# Editing a minibinder against glucose 1-dehydrogenase

The target is bacterial glucose 1-dehydrogenase (NAD(P)(+)).

Target sequence: MKLKDKVAIVTGASKGIGKSIAIRYAEEGATVVLASRSEDLLASIASRIQDSGGRALALTVDVRRPESLEAVVRKTASEFGRLDIMINNAGISMVHPSEDLKPEDWQRALETDLFGVFYGCQSAARQMLSQASGGCIINISSMYGIIAAPMRAAYCASKAGANMLTKLLACEWAAKNIRVNAIAPGYIRTELVQGIIDKGMLPVGAIQKRTPQGRIGEVDDLLGIAVLLASDESSFMTGAVIPVDGGWSAYGYL

Starting binder sequence: SDKEEVLREFREIKEELKKYGYEIDGEDEITELLDSDSGIDQEYVPDALIYLRKKLEELKEAAEQ

Co-folded model of the target and the binder:
């Protein structure tokens, strides 16, 4: 158990990558606070964790609202005495021809994907600064914060901004025992994504051909690094932006 | 809402594809992705729509030949 007695908050935990990280952290011995806009789905996941002998709490959060994130952190500290790990995973998509993207849609995407990341970092750090042991923050970015894709102006900008926030806050909080790192996933086959693959709605062959490792990633490809960055085994890692994309963002040749 | 607009776009593409004999069903799967709290999951929705639009244009071009 690599995360024994750690207390973690995972935003965007109701489905997909965030859900899988939360379950894996509980398996590694962490107490997990599952946070999302929908408490009902989280309650089911929390029950599954508790039935397996783990500790979990489901809370609602709107990451666009700093006071909402502050309330989740405050409740976590009240219930469990500390906060060790903050996973900023909540996000939205915004795909539109850039010349036609409405200012309000641009702003809405940034509010979740960039401002929400900062608010999550800020609220977590305020609690961690009061703790002698500090803590760690992990931002779920994207390979599209490193390399571009068309029609994703707000998404790419937000994820690139999250990568720079990771570096900035890591440097700023290093002397205060707070580590800040980012995971930048590529194409990952979650249970949700498998559904649209089964319906023939994705160019799986093109994704595989473009990926140097020749495959779509699996959720399990992300879990090891998520555990490592949260654990004491990564104590000298801060400010890292780590692609988990099968080589996609490292490869620009034919 | 953005979710409602995306679902309307999917339904329009689905109906157009059907006119050329290409039937898909995936509204529930699109909805589940849109309900994800992770932008990475949600990014597959526009990838799917782009792919389906490309499929539609290919079918239209083939029908004109």
């Amino acid at each position: 158990m690599k995360l024994k007695d750690k207390v973690a908050i995972v935003t965007g935990a109701s489905k997909g990558i965030g859900k899988s990280i939360a379950i894996r952290y509980a398996e590694e011995g962490a107490t997990v606070v599952l946070a999302s806009r929908s408490e009902d789905l989280l309650a089911s996941i929390a029950s599954r964790i508790q039935d397996s002998g783990g500790r979990a709490l489901a809370l609602t959060v709107d990451v666009r609202r700093p006071e909402s994130l502050e309330a989740v952190v405050r409740k976590t500290a009240s219930e469990f005495g500390r906060l060790d790990i903050m996973i900023n995973n909540a996000g939205i998509s915004m795909v539109h021809p850039s010349e036609d993207l409405k200012p309000e849609d641009w702003q809405r995407a940034l509010e979740t994907d960039l401002f929400g990341v900062f608010y999550g970092c800020q609220s977590a750090a305020r609690q961690m600064l009061s703790q002698a042991s500090g803590g760690c923050i992990i931002n779920i970015s994207s390979m599209y914060g490193i390399i571009a894709a068309p029609m994703r102006a707000a998404y790419c900008a937000s994820k690139a901004g999250a990568n720079m926030l990771t570096k900035l806050l890591a440097c700023e909080w290093a002397a205060k025992n707070i580590r800040v790192n980012a995971i930048a996933p590529g194409y990952i086959r979650t249970e949700l994504v498998q559904g649209i693959i089964d319906k023939g709605m994705l160019p799986v062959g093109a994704i595989q051909k473009r990926t140097p490792q020749g495959r779509i990633g699996e959720v399990d490809d992300l879990l090891g690094i998520a555990v490592l960055l949260a654990s004491d085994e990564s104590s000298f890692m801060t400010g890292a932006v780590i692609p988990v994309d099968g080589g996609w963002s490292a490869y620009g040749y034919l | 809402s953005d979710k409602e607009e995306v679902l309307r776009e999917f339904r329009e593409i689905k109906e157009e594809l059907k006119k050329y004999g290409y039937e898909i069903d995936g509204e529930d799967e699109i909805t589940e992705l849109l309900d994800s709290d992770s932008g990475i999951d949600q990014e597959y929705v526009p990838d799917a729509l782009i792919y389906l639009r490309k499929k539609l244009e290919e079918l239209k071009e083939a029908a004109e030949q």

All structures and binding outcomes here are computed, and none is measured.

## E29T and E43W

The starting binder, the first parent sequence, is changed by E29T and E43W, and a large impairment of binding is predicted. Binder E29 originally lies against target G195 and K199, while binder E43 hydrogen-bonds to target S93, touches Y155 and forms a salt bridge with R152. Tryptophan cannot supply that charge, but the mutant cannot be placed reliably, leaving the cause uncertain. Both edits are dropped.

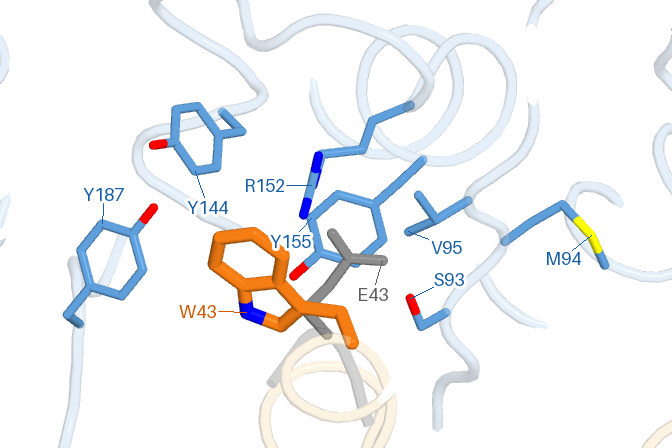
E43W near target S93, R152 and Y155, with the old side chain gray, the new one orange and target residues blue. Throughout, dashed lines are the polar contacts of just the one model drawn; a bond that most other predictions lack is treated as absent in the text.

## D37E and D47E

The D37E/D47E mutant, set against the parent sequence, is a stronger predicted binder. In the binder's loop, E37 trades contacts with target G12 and S14 for packing and a backbone hydrogen bond at R37, still bonding to target S36 and G91. Binder E47 retains its links to target R152 and Y187. Extra reach with unchanged charge may help at either position, and both edits are carried forward.

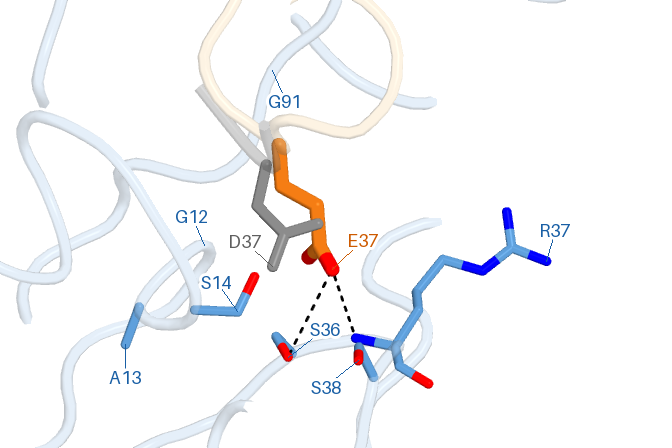
D37E beside target S14, S36, R37 and G91.

## F10V and Y44I

Following F10V and Y44I, the binder is expected to bind about as strongly as before. Binder position 10 loses target M201. Binder I44 lacks tyrosine's hydrogen bond to the target I188 backbone, but keeps its packing and adds target I196. Gains may offset losses, and neither edit is kept.

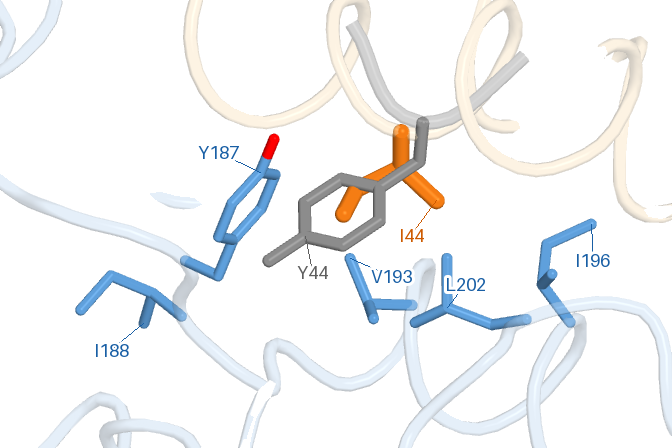
Y44I among target Y187, I188, V193, I196 and L202.

## E29L and E37W

With E29L and E37W, the predicted result is severely impaired binding. Binder E29 had rested on target G195, I196 and K199, and binder E37 had hydrogen-bonded to target S36, R37 and G91. Hydrophobic replacements may suit these partly polar surroundings poorly, although no dependable complex emerges to show it. The parent sequence stands.

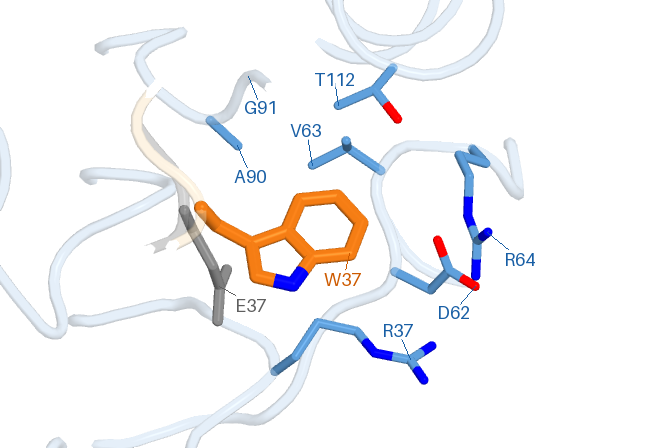
E37W near target R37, D62, A90 and G91.

## P46G

The P46G mutant is modelled as a stronger binder than the parent sequence, which it replaces. Proline in the binder's third helix packs against target V95, whereas glycine only grazes it. Elsewhere, binder E47 reaches target L202, and binder E5 pairs with target K102 while approaching the like-charged D105. Removing the rigid ring may let the helix settle more favorably.

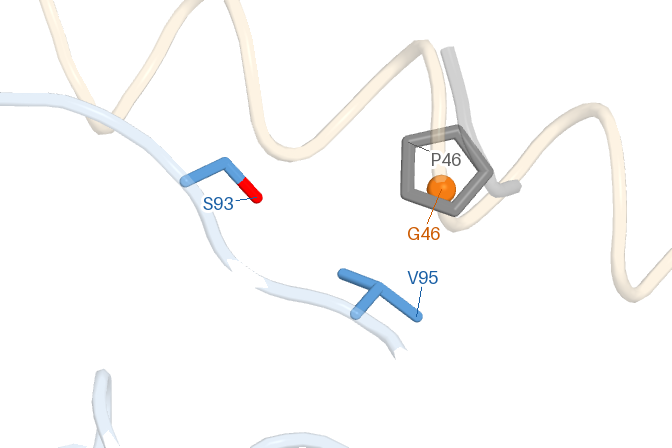
P46G beside target S93 and V95.

## E32R and E43H

After E32R and E43H, the binder is predicted to bind more weakly, and both edits are discarded. Binder R32 largely gives up glutamate's packing on target L192. Binder H43 hydrogen-bonds to target R152 but loses the salt bridge and the bond to S93. Each edit removes an acid near a basic target residue, so either could contribute.

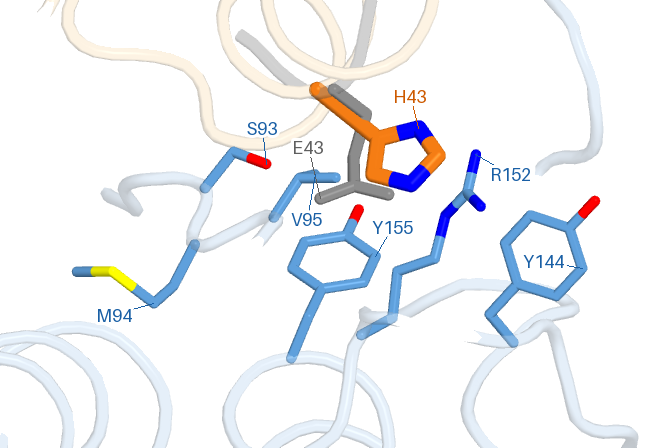
E43H among target S93, Y144, R152 and Y155.

## E32D

The binder is changed by E32D, with no net effect on computed binding. The shorter acid only brushes target K15 and L192, suggesting that glutamate's packing on L192 matters little here. The parent sequence retains E32.

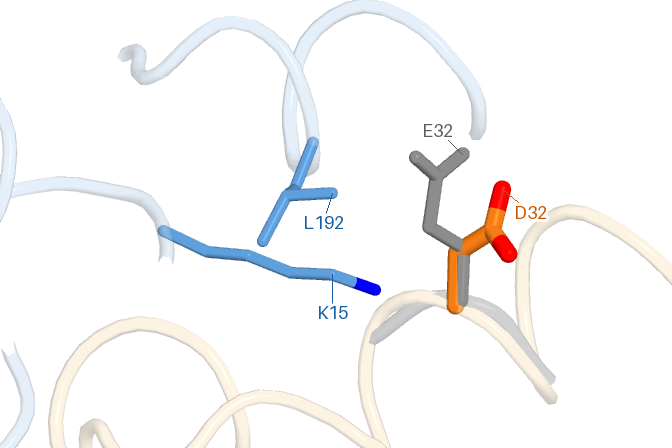
E32D beside target K15 and L192.

## G39A and D41E

Compared with the parent sequence, the G39A/D41E mutant is a roughly equivalent predicted binder. Binder A39 keeps the backbone hydrogen bond with target G91 and adds packing there and on I92 and Y155. Binder E41, like aspartate, bonds to target T190 and touches L192. These small extensions appear tolerated together, but neither is adopted.

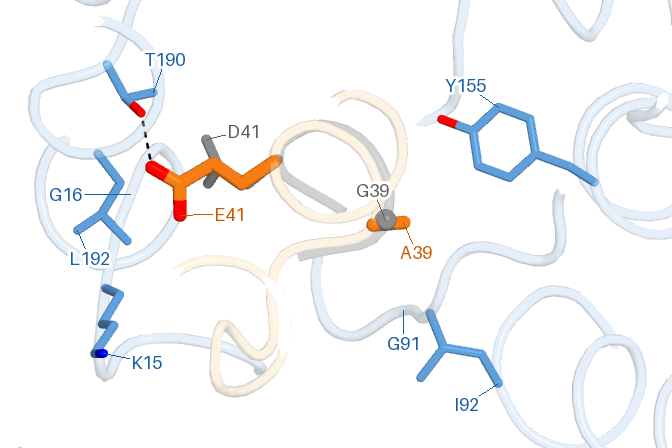
D41E and G39A with target G91, I92, Y155, T190 and L192.

## E43Y and A48W

Following E43Y and A48W, the binder is expected to bind far more weakly. Tyrosine removes the charge facing target R152, while tryptophan adds considerable bulk where alanine meets target M201. Lost pairing and crowding are both plausible, but the mutant has no trustworthy bound arrangement. Both edits are rejected.

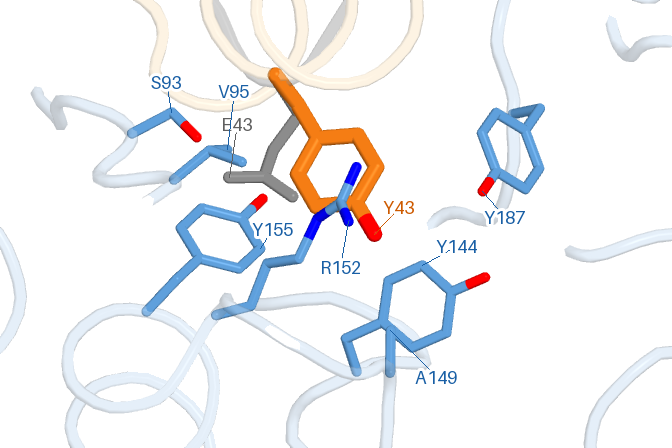
E43Y near target S93, Y144, R152 and Y155.

## D2Y

The binder receives D2Y, and the predicted consequence is enhanced binding. Aspartate in the first helix scarcely reaches target R108, whereas tyrosine lies against target M94 and hydrogen-bonds to the V95 backbone. A ring tipped with a hydroxyl seems suited to this mix of nonpolar side chain and polar backbone. Y2 joins the parent sequence.

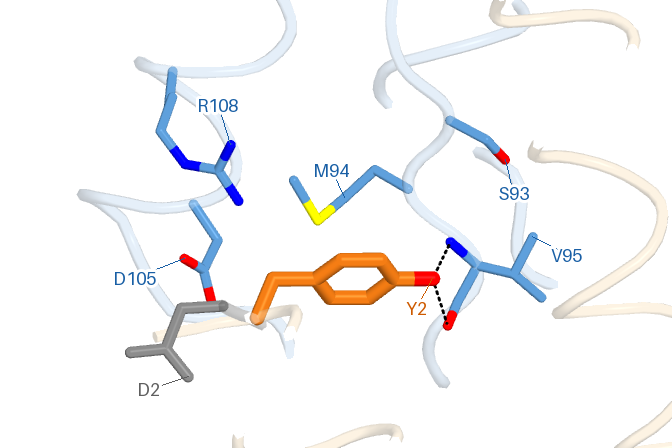
D2Y near target M94, V95 and R108.

## E43H

The E43H mutant, set against the parent sequence, is a weaker predicted binder. Histidine contacts target Y144, R152 and Y155, but a hydrogen bond replaces the R152 salt bridge, and the S93 bond disappears. With the edit isolated, the new packing appears insufficient to replace glutamate's polar interactions. E43 stays.

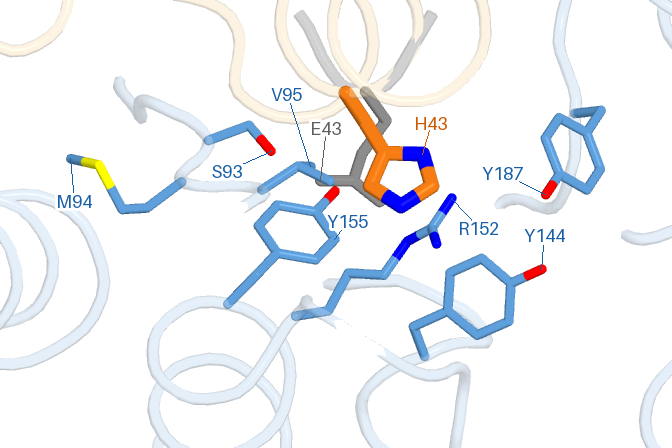
E43H with target S93, Y144, R152 and Y155.

## F10H and L33M

Following F10H and L33M, the binder is computed to bind more strongly, and both edits are kept. Binder H10 largely withdraws from target M201, while binder M33 covers target L192, V193 and I196, as leucine did. Binder D25 also gains a backbone hydrogen bond to target K199. Flexible methionine may fit its hydrophobic patch better, but neither edit can be credited alone.

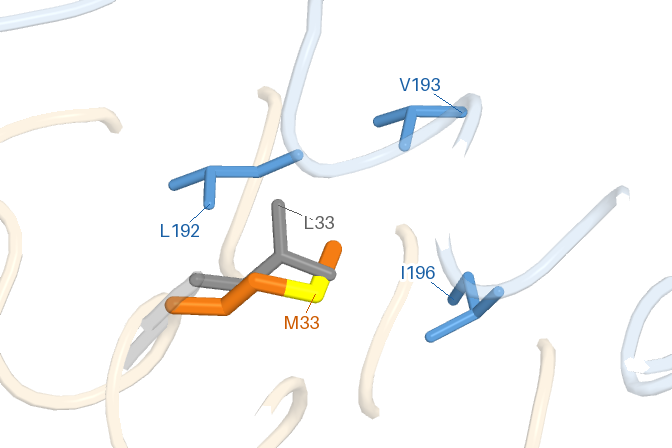
L33M against target L192, V193 and I196.

## E32D and E43H

When E32D and E43H are combined, predicted binding is impaired. Binder position 32 loses the salt bridge it now makes with target K15, and position 43 loses its bridge with target R152. The earlier single edits point toward H43 as the likelier cause, although the parent sequence has since changed. Neither edit is retained.

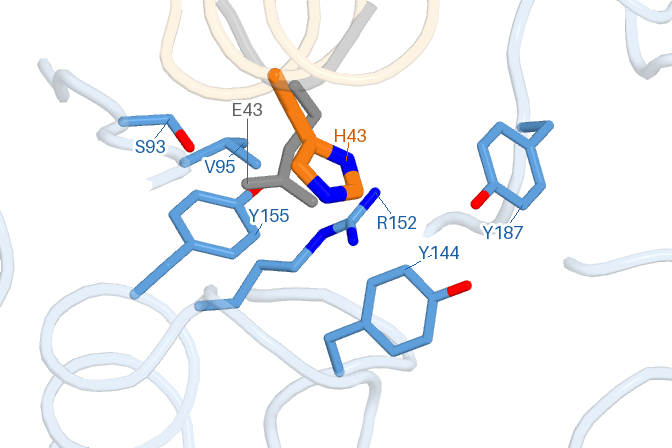
E43H near target S93, Y144 and R152.

## G39T and G46M

The G39T/G46M mutant is modelled as a much weaker binder than the parent sequence and is set aside. Binder T39 adds packing on target G91, I92, Y155 and K159, plus a hydrogen bond to Y155, and binder M46 restores contact with target V95. Binder S38 loses its backbone bond to target G91, but that also happens in the tolerated G39A/D41E mutant. Excess bulk at either former glycine may better explain the decline.

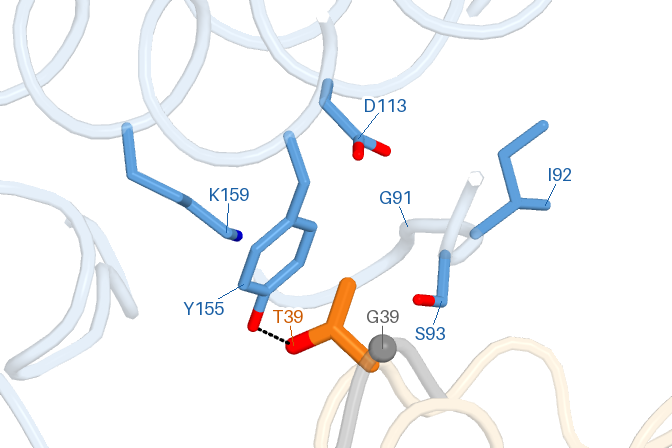
G39T among target G91, I92, Y155 and K159.

## E9R

After E9R, the binder is predicted to bind about as well as before. Glutamate has no persistent target partner, and arginine merely skims target V95 and H96, consistent with a peripheral position. The edit is not carried forward.

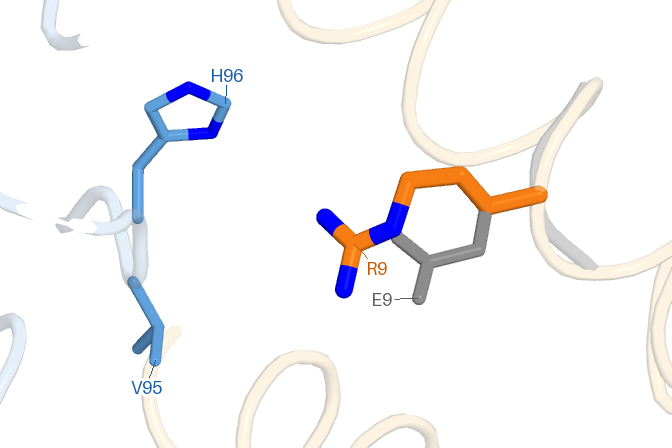
E9R near target V95 and H96.

## Y2Q

The binder is changed by Y2Q, and impaired binding is the computed result. Glutamine still touches target M94 but loses the hydrogen bond to the V95 backbone, while binder I24 and I30 lose target M201. Tyrosine's length and rigidity may position its polar group better, and Y2 remains.

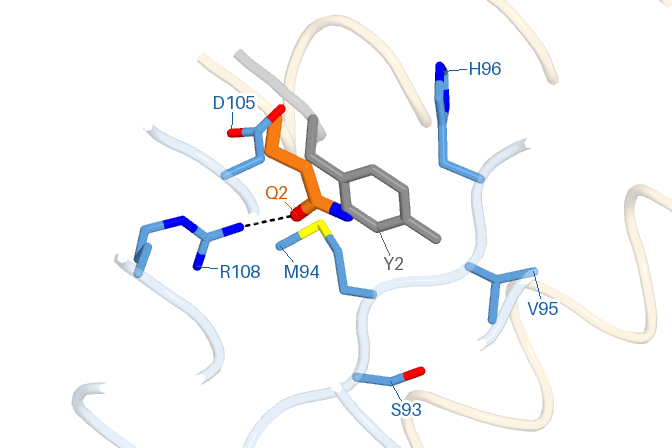
Y2Q beside target M94 and V95.

## S36E

Relative to the parent sequence, the S36E mutant is a far weaker predicted binder. The binder's serine makes only glancing contacts, whereas glutamate hydrogen-bonds to target S14 and lies against target K15 and L41. However, neighboring binder E37 loses its packing on target S36 and its bond to the R37 backbone, and approaches the target's negatively charged D62. The new contacts seem to displace the loop, and the edit is dropped.

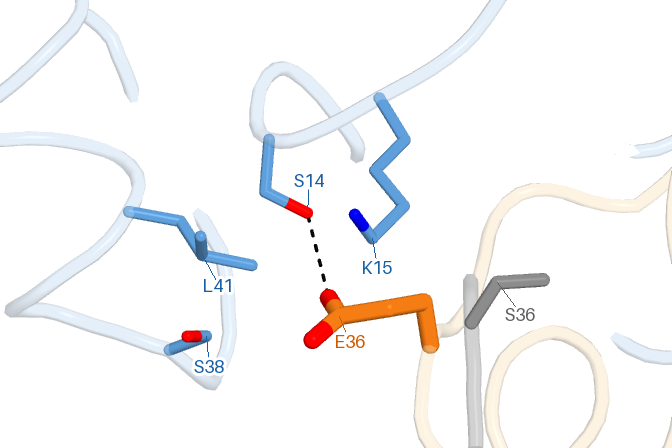
S36E near target S14, K15, S38 and L41.

## The final sequence and what the target favors

The best design carries D2Y, F10H, L33M, D37E, P46G and D47E. It is predicted to bind far better than the starting binder, with a confidently modelled interface.

Final binder sequence: SYKEEVLREHREIKEELKKYGYEIDGEDEITEMLDSESGIDQEYVGEALIYLRKKLEELKEAAEQ

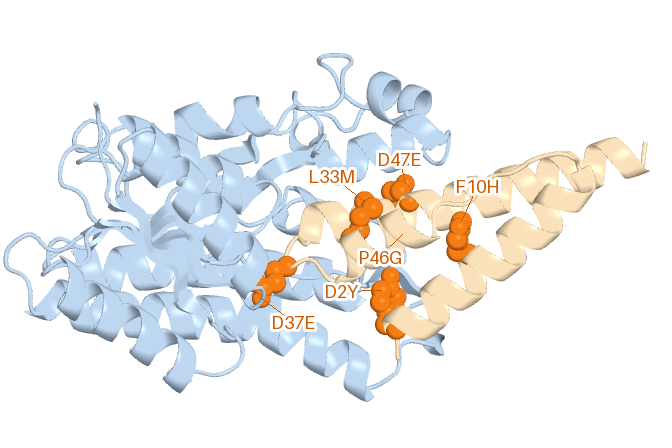
The final complex, with the target pale blue, the binder pale orange and side chains that differ from the start as orange spheres.

The predictions favor an interface centered on the binder's third helix and the preceding loop. Binder E43 and E47 pair with target R152, binder E37 reaches target S36 and R37, and the backbone of binder residues 37–39 bonds to target G91. An acid at binder position 41 hydrogen-bonds to target T190.

Around these polar contacts, the favored design places hydrophobic side chains at binder positions 33, 40 and 44, against target residues including I188, V193 and I196. Binder I24, I30, A48, Y51 and L52 surround target M201, and tyrosine at binder position 2 adds a hold on target M94 and V95.

The predictions also favor small residues at binder positions 36, 39 and 46, although the evidence at 39 comes only from paired edits. They argue against replacing E43 with a ring and, less certainly, against tryptophan at 37 or 48 or removing the acid at 29. Extra contacts appear worth avoiding when they disturb the loop's existing hydrogen bonds.